Nanobody design against a Bacteroidota glutamine amidotransferase domain-containing protein

The surface this nanobody covers is a patch of helix ends and neighbouring loops on a glutamine amidotransferase domain-containing protein from Bacteroidota, where charged side chains mix with aromatic and aliphatic ones. All structures here are computed, and every effect on binding comes from a calculation on the interface rather than an experiment.

Target: MWLLIDNYDSFSHILLDYLQQINANTVCIQNDALSLTEIINMAPKRIILSPGPKTPEQAGITMEVIRHFHDKVPILGVCLGHQAIARFLGAKVLRSPYPVHGKTSIIKHTGSGIFKGMEQNFKVMRYHSLRVEDYEETGMVPWAMASDDQSLMAFGHQHYPLTGIQFHPESILTENGLALLKAWNTYFKNE

Starting nanobody: QVQLVESGGGLVQTGGSLRLSCAASGRTLSLYDMGWFRQAPGKEREFVSSISRSGRYTFYANSVKGRFTISRDNAKNTVYLQMNSLKAEDTAVYYCAAREEPRGDVKKPEAYDYWGQGTQVTVSS

Predicted structure:
Amino acid sequence: MWLLIDNYDSFSHILLDYLQQINANTVCIQNDALSLTEIINMAPKRIILSPGPKTPEQAGITMEVIRHFHDKVPILGVCLGHQAIARFLGAKVLRSPYPVHGKTSIIKHTGSGIFKGMEQNFKVMRYHSLRVEDYEETGMVPWAMASDDQSLMAFGHQHYPLTGIQFHPESILTENGLALLKAWNTYFKNE
Amino acid sequence: QVQLVESGGGLVQTGGSLRLSCAASGRTLSLYDMGWFRQAPGKEREFVSSISRSGRYTFYANSVKGRFTISRDNAKNTVYLQMNSLKAEDTAVYYCAAREEPRGDVKKPEAYDYWGQGTQVTVSS
């Protein structure tokens, strides 16, 4: 069973649909619906953290879930979830001097991790006022950057099964969105 | 604060085996990621192996991969390093290390907050 934690995002149903195409046994709960103990008892095999408003610390159970599960099951963070994982790892999550209000950027990636075998320079949808900075001493491995403002767009981790994506793979304006989610599934297939 | 004490070091012939233990006190080891480092005379402390606090994820230096196995028993508050097929270049003082916050590169000593005093491993030909 995969668990999607919905941070009250307007498009969580699209992300859920994408995840259910990969694993039909994907369940969604809102970030204030269950206690950590109740989530532990569900025994999720993977956890996905949705986009959402506000900051990582204001995203209900999200930070507690990361702390408990970070070395137990693969966790994917999307937008706010990306920022929450980075904050947990010791990076800074700061207001961007150039907030992005629903535009696409071209990303460049390393060809590593979930980007193995993917085309360069594809479009991704961005909608965020916060960005991740100061991640050099966190064990985070940068996988993708936005070409226009050099914002971190995706990362893995050298030791933990943690993955972040700052852009919205569920958006129709994001190229390769579902393919990236499938690649995330394959990447943690006990390799 | 957690306190760490290594044991199980000694003199062993090339090709032999040793099992190092790192016993923790003061706090439960389940709160910490653990690492083993070693230091030969005149050299810098080098990474050997690490294990996550749940025990599910491990990492090894290339020089020991396939020969050494890290494990933990959180109920006994202890971390182990099983060292097989020992070579002369494995001669060093071996240190157990712990970190509570999962920040920084697990291969770097600076990522760890608590250290044992070390145990000597000597591999003779």
């Amino acid at each position: 069973m995969w668990l999607l934690i919905d941070n009250y995002d307007s498009f969580s149903h699209i992300l859920l649909d994408y995840l259910q195409q990969i694993n039909a046994n994907t369940v969604c709960i809102q970030n204030d619906a269950l206690s950590l103990t109740e989530i532990i008892n569900m025994a999720p095999k993977r956890i996905i953290l949705s986009p959402g408003p506000k900051t990582p610390e204001q995203a209900g159970i999200t930070m507690e879930v990361i702390r408990h599960f970070h070395d137990k099951v693969p966790i994917l963070g999307v937008c706010l979830g990306h920022q929450a994982i980075a904050r947990f790892l010791g990076a800074k999550v700061l207001r961007s001097p150039y907030p992005v209000h629903g535009k696409t950027s071209i990303i460049k990636h390393t060809g590593s991790g979930i980007f193995k075998g993917m085309e360069q320079n594809f479009k991704v949808m961005r909608y965020h006022s916060l960005r991740v900075e100061d991640y050099e001493e966190t064990g985070m491995v940068p996988w993708a950057m936005a070409s226009d403002d050099q914002s971190l767009m995706a990362f893995g981790h050298q030791h933990y099964p943690l993955t972040g994506i700052q852009f919205h793979p569920e958006s129709i304006l994001t190229e390769n969105g579902l393919a990236l989610l499938k690649a995330w599934n394959t990447y943690f297939k006990n390799e | 604060q957690v306190q760490l004490v290594e044991s199980g070091g000694g003199l062993v012939q090339t090709g032999g085996s040793l099992r190092l233990s790192c016993a923790a006190s003061g706090r439960t080891l389940s709160l910490y990621d653990m690492g083993w480092f070693r230091q030969a005379p005149g050299k810098e402390r080098e990474f050997v192996s690490s294990i996550s606090r749940s025990g599910r994820y491990t990492f090894y230096a290339n020089s020991v991969k396939g020969r050494f196995t890290i494990s933990r028993d959180n109920a006994k508050n202890t971390v182990y390093l099983q060292m097989n097929s020992l070579k002369a270049e494995d001669t060093a003082v071996y240190y157990c290390a712990a970190r509570e916050e999962p920040r920084g590169d697990v291969k770097k000593p600076e990522a760890y907050d608590y250290w044992g005093q070390g145990t000597q491993v000597t591999v003779s030909s």

Residues are numbered sequentially along each chain, not by an antibody scheme. Every change is made in the nanobody, and each design is built on and compared with the reference, the best design so far.

Design 1. What happens with R53S/R56E in CDR2? Result: The pair underperforms in silico. In the reference, the backbone of R53 hydrogen-bonds to target D71, while R56 lies against target K72 and bonds to its backbone. The variant cannot be placed reliably, so its contacts are unknown. Losing the reach of R56 may matter, but the two changes cannot be separated.

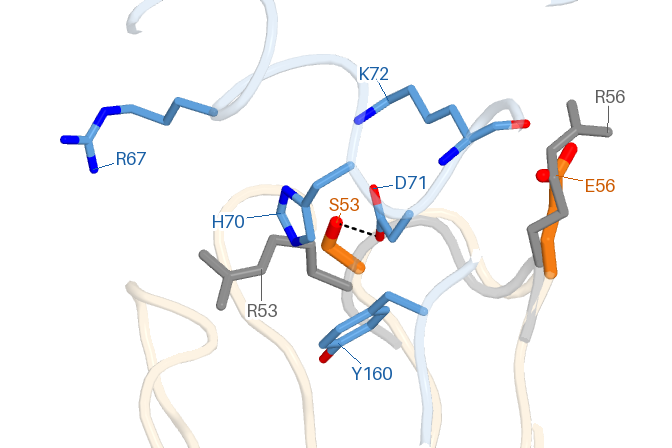
R53S/R56E near target R67, H70, D71, K72 and Y160, with old side chains gray, new ones orange and target residues blue. Dashes in these pictures mark polar contacts in a single prediction; the text follows the consensus of the predictions, so the two can differ.

Design 2. How does R103F fare in CDR3? Result: It is predicted to bind worse. R103 rests against target L89 and G90, and with phenylalanine the model finds no convincing arrangement. This spot may suit a flexible chain with a polar tip better than a rigid ring.

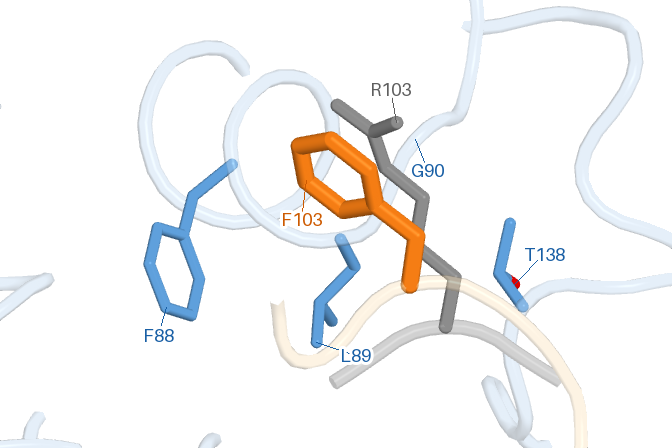
R103F beside target F88, L89, G90 and T138.

Design 3. Does one extra methylene matter, as in the CDR1 change D33E? Result: Predicted binding is reduced. D33 hydrogen-bonds to target Y160, despite sitting near the like charge of target D71. Glutamate leaves the complex uncertain, perhaps because its longer reach spoils that bond while keeping the repulsion.

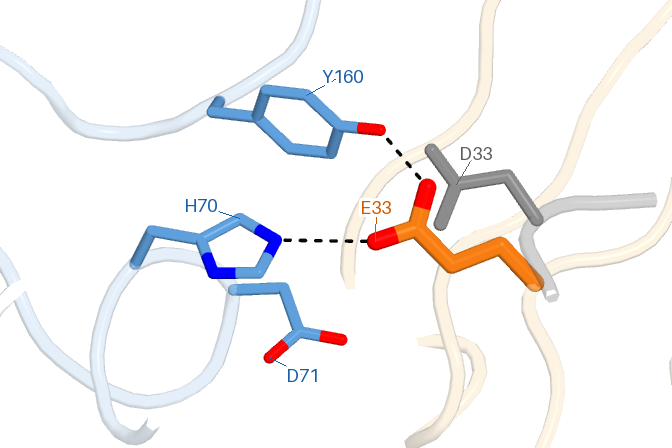
D33E with target H70, D71 and Y160.

Design 4. What about S52R/P102R, one change in CDR2 and one in CDR3? Result: This design underperforms the reference in silico. S52 touches and hydrogen-bonds to target D71, and P102 sits against target F88 and Y160. No dependable binding mode emerges. Either long arginine could crowd a spot that held a compact residue.

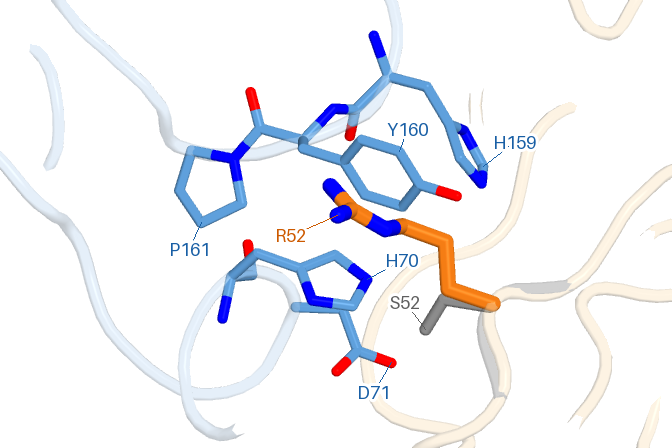
S52R, laid onto the earlier design's pose, with target H70, D71, H159, Y160 and P161.

Design 5. And P102I on its own? Result: The nanobody is predicted to bind worse. Isoleucine is nonpolar, so it might seem suited to target F88 and Y160, yet its placement is unresolved. Proline probably contributes both a compact surface for these rings and a constraint on the shape of CDR3.

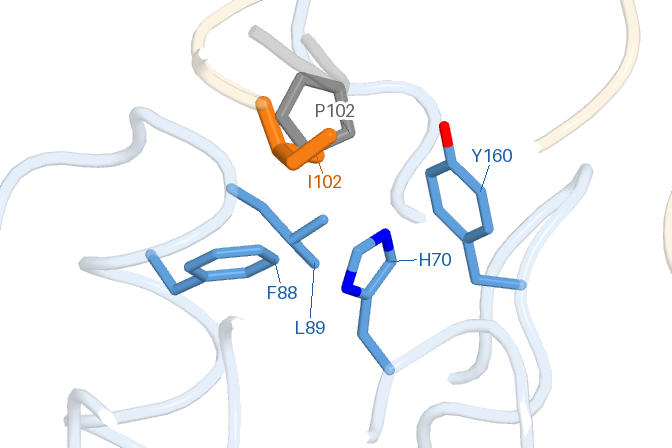
P102I among target H70, F88, L89 and Y160.

Design 6. What does S54L do in CDR2? Result: Predicted binding is reduced. S54 makes a small hydrogen-bond network with target D71, involving the backbone and side chain of both residues. Leucine gives no trustworthy model, and the missing hydroxyl is a plausible cause.

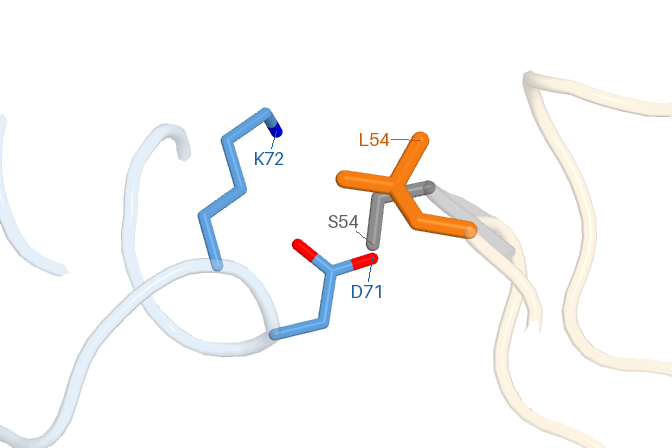
S54L next to target D71 and K72.

Design 7. What follows from Y57R, further along CDR2? Result: It outperforms the reference in silico and is carried forward. Tyrosine lies against target D71 and P161. Arginine keeps the P161 contact and forms a salt bridge with target E191, which likely explains the gain. Elsewhere, nanobody D33 no longer sits close to D71, though S54 loses its bond to the D71 backbone and D105 its bond to target Q158.

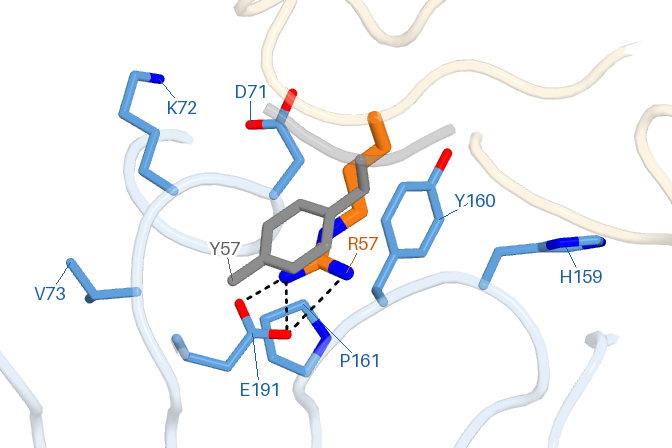
Y57R with target D71, K72, V73, H159, Y160, P161 and E191.

Design 8. How does R103F behave with R57 in place? Result: Predicted binding is again reduced. Here R103 lies along target L89 and G90 but is also near the positive charge of target R87. Phenylalanine removes that like-charge pairing, yet the complex becomes ill defined, suggesting that arginine's fit is worth more than the repulsion costs.

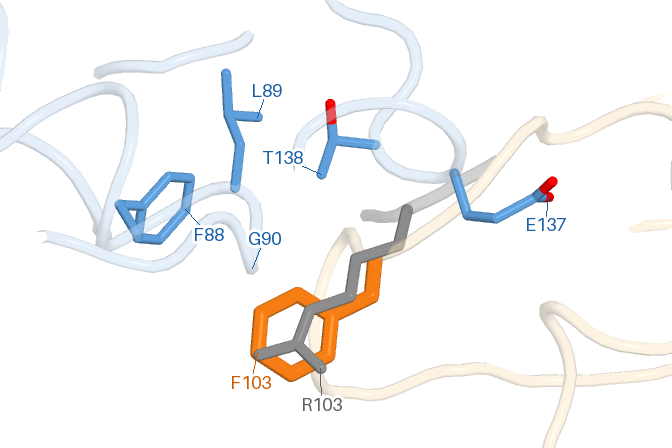
R103F near target F88, L89, G90, E137 and T138.

Design 9. What is the effect of D105S in CDR3? Result: Predicted binding is improved, and this becomes the reference. Aspartate and serine both only graze target Q158 and H159, so the contacts do not explain the gain.

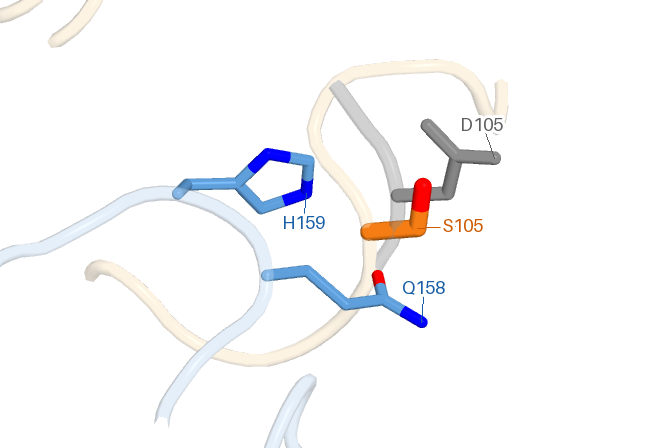
D105S beside target Q158 and H159.

Design 10. What if CDR2 carries S52G? Result: The design is predicted to bind much worse. Glycine cannot supply serine's side-chain contact and hydrogen bond with target D71, and the model no longer settles on a complex. Taken with design 4, this suggests the position needs a small hydrogen-bonding side chain.

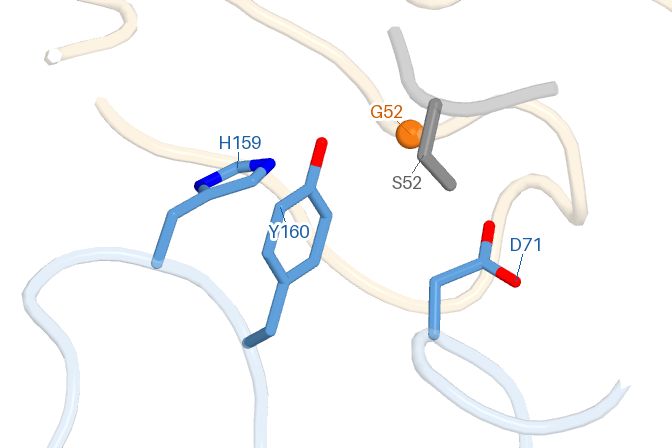
S52G with target D71, H159 and Y160.

Design 11. How does the CDR3 change R99S compare? Result: It underperforms by a wide margin in silico. R99 hydrogen-bonds to target Y160. Serine can also form hydrogen bonds but is probably too short to make this one, and the variant's position on the target is uncertain.

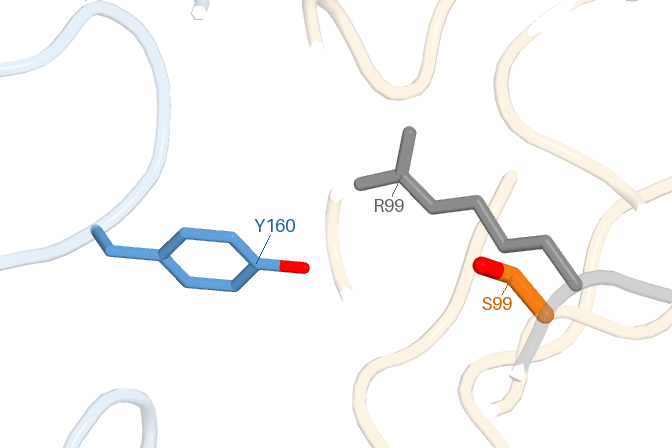
R99S and target Y160.

Design 12. What about an aromatic ring in CDR3, with P102W? Result: Predicted binding is sharply reduced. P102 now nestles among target H70, F88 and Y160, whereas tryptophan yields no credible fit. Every replacement tried here is larger than proline and lacks its backbone ring, so crowding or an altered loop could account for them all.

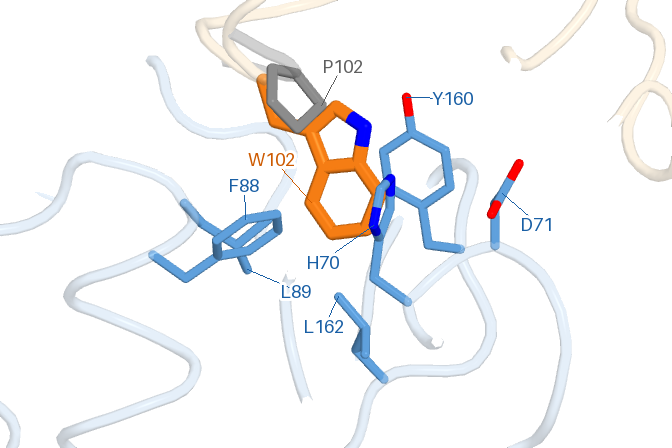
P102W, laid onto the earlier design's pose, among target H70, D71, F88, L89, Y160 and L162.

Design 13. What comes of R53F/R103L, which makes two arginines hydrophobic? Result: The pair is predicted to bind far worse. R53 leans on target H70 near the like-charged R67, and R103 covers target L89 and G90. The new contacts cannot be read with confidence. The loss agrees with the R103F designs, but cannot be assigned to either change.

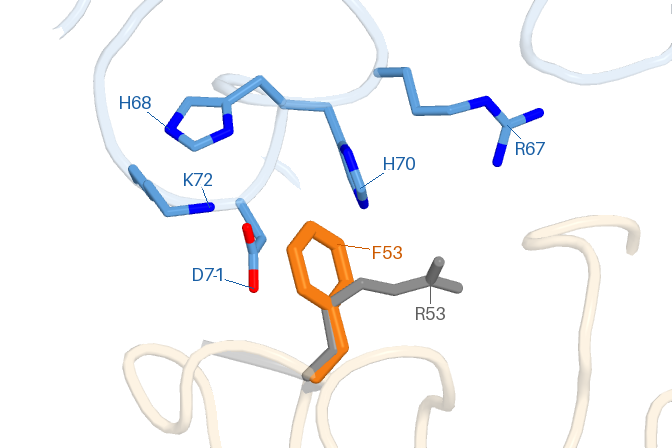
R53F, laid onto the earlier design's pose, with target R67, H68, H70, D71 and K72.

Design 14. And R53W/S54G, side by side in CDR2? Result: This design underperforms heavily in silico. It replaces the arginine against target H70 and the serine that bonds to target D71 and touches K72, leaving no reliable pose. As with S54L the hydroxyl is gone, though tryptophan's bulk could also be responsible.

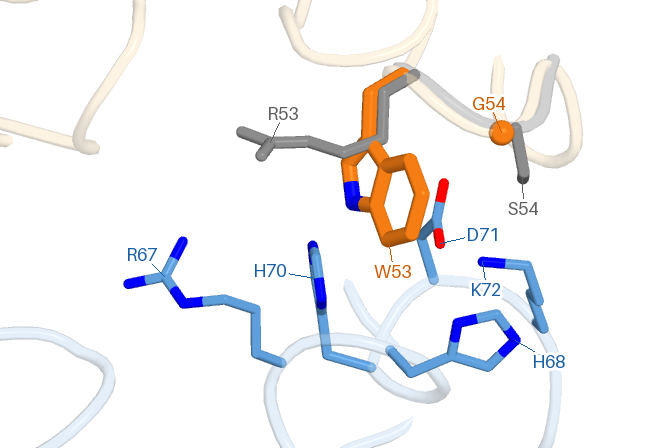
R53W/S54G, laid onto the earlier design's pose, near target R67, H68, H70, D71 and K72.

Design 15. What happens with S30D/F59W, in CDR1 and CDR2? Result: Predicted binding is improved, and both changes are kept. Position 30 makes no consistent target contact with either residue. F59 lies against target H159, and the larger tryptophan extends over Y160 as well. Nanobody S105 also gains a hydrogen bond to H159, while R103 comes near target R87 again. The broader aromatic contact is a plausible explanation, but neither change is tested alone.

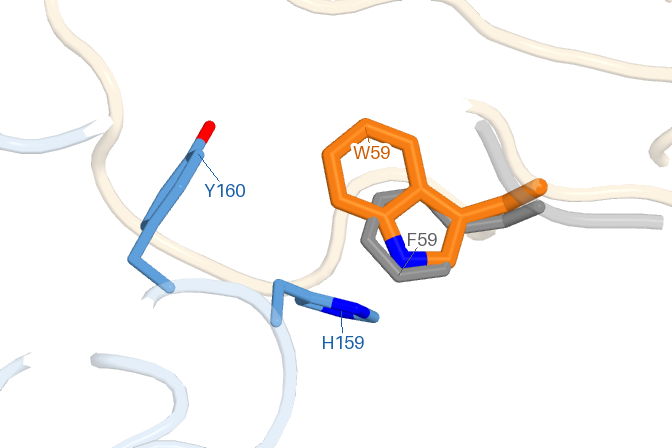
F59W against target H159 and Y160.

The best design overall is design 15, which carries S30D/Y57R/F59W/D105S. It has a confidently modelled interface and is predicted to bind far better than the starting nanobody.

Final nanobody: QVQLVESGGGLVQTGGSLRLSCAASGRTLDLYDMGWFRQAPGKEREFVSSISRSGRRTWYANSVKGRFTISRDNAKNTVYLQMNSLKAEDTAVYYCAAREEPRGSVKKPEAYDYWGQGTQVTVSS

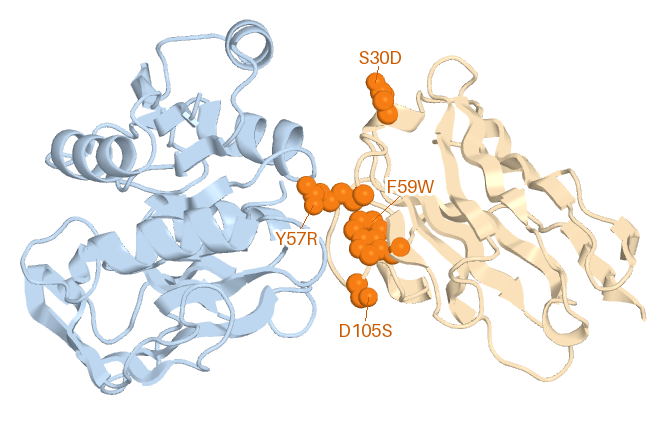
The whole final complex, with the target pale blue, the nanobody pale orange and side chains that differ from the start as orange spheres.

What does this target want from a binder? The predictions favor an interface centred on target D71 and Y160. D71 suits small hydroxyl side chains at nanobody positions 52 and 54. Y160 takes hydrogen bonds from a short acid at 33 and a long arginine at 99, and joins target H70 and F88 around a compact proline at 102.

Around this centre, the models favor arginine at 57 to reach target E191 and arginine at 103 along target L89 and G90. Serine is preferred to aspartate at 105, and tryptophan at 59 covers target H159 and Y160, although its benefit is seen only together with S30D. Nanobody R53 and R56, changed only in pairs, rest on target H70 and K72. Nanobody E101 forms a salt bridge with target R67 and V106 contacts target H159, but neither is varied.

The predictions argue against removing the hydroxyls beside D71, lengthening D33, shortening R99, enlarging P102 or making position 103 hydrophobic, even where that would remove a like-charge pairing.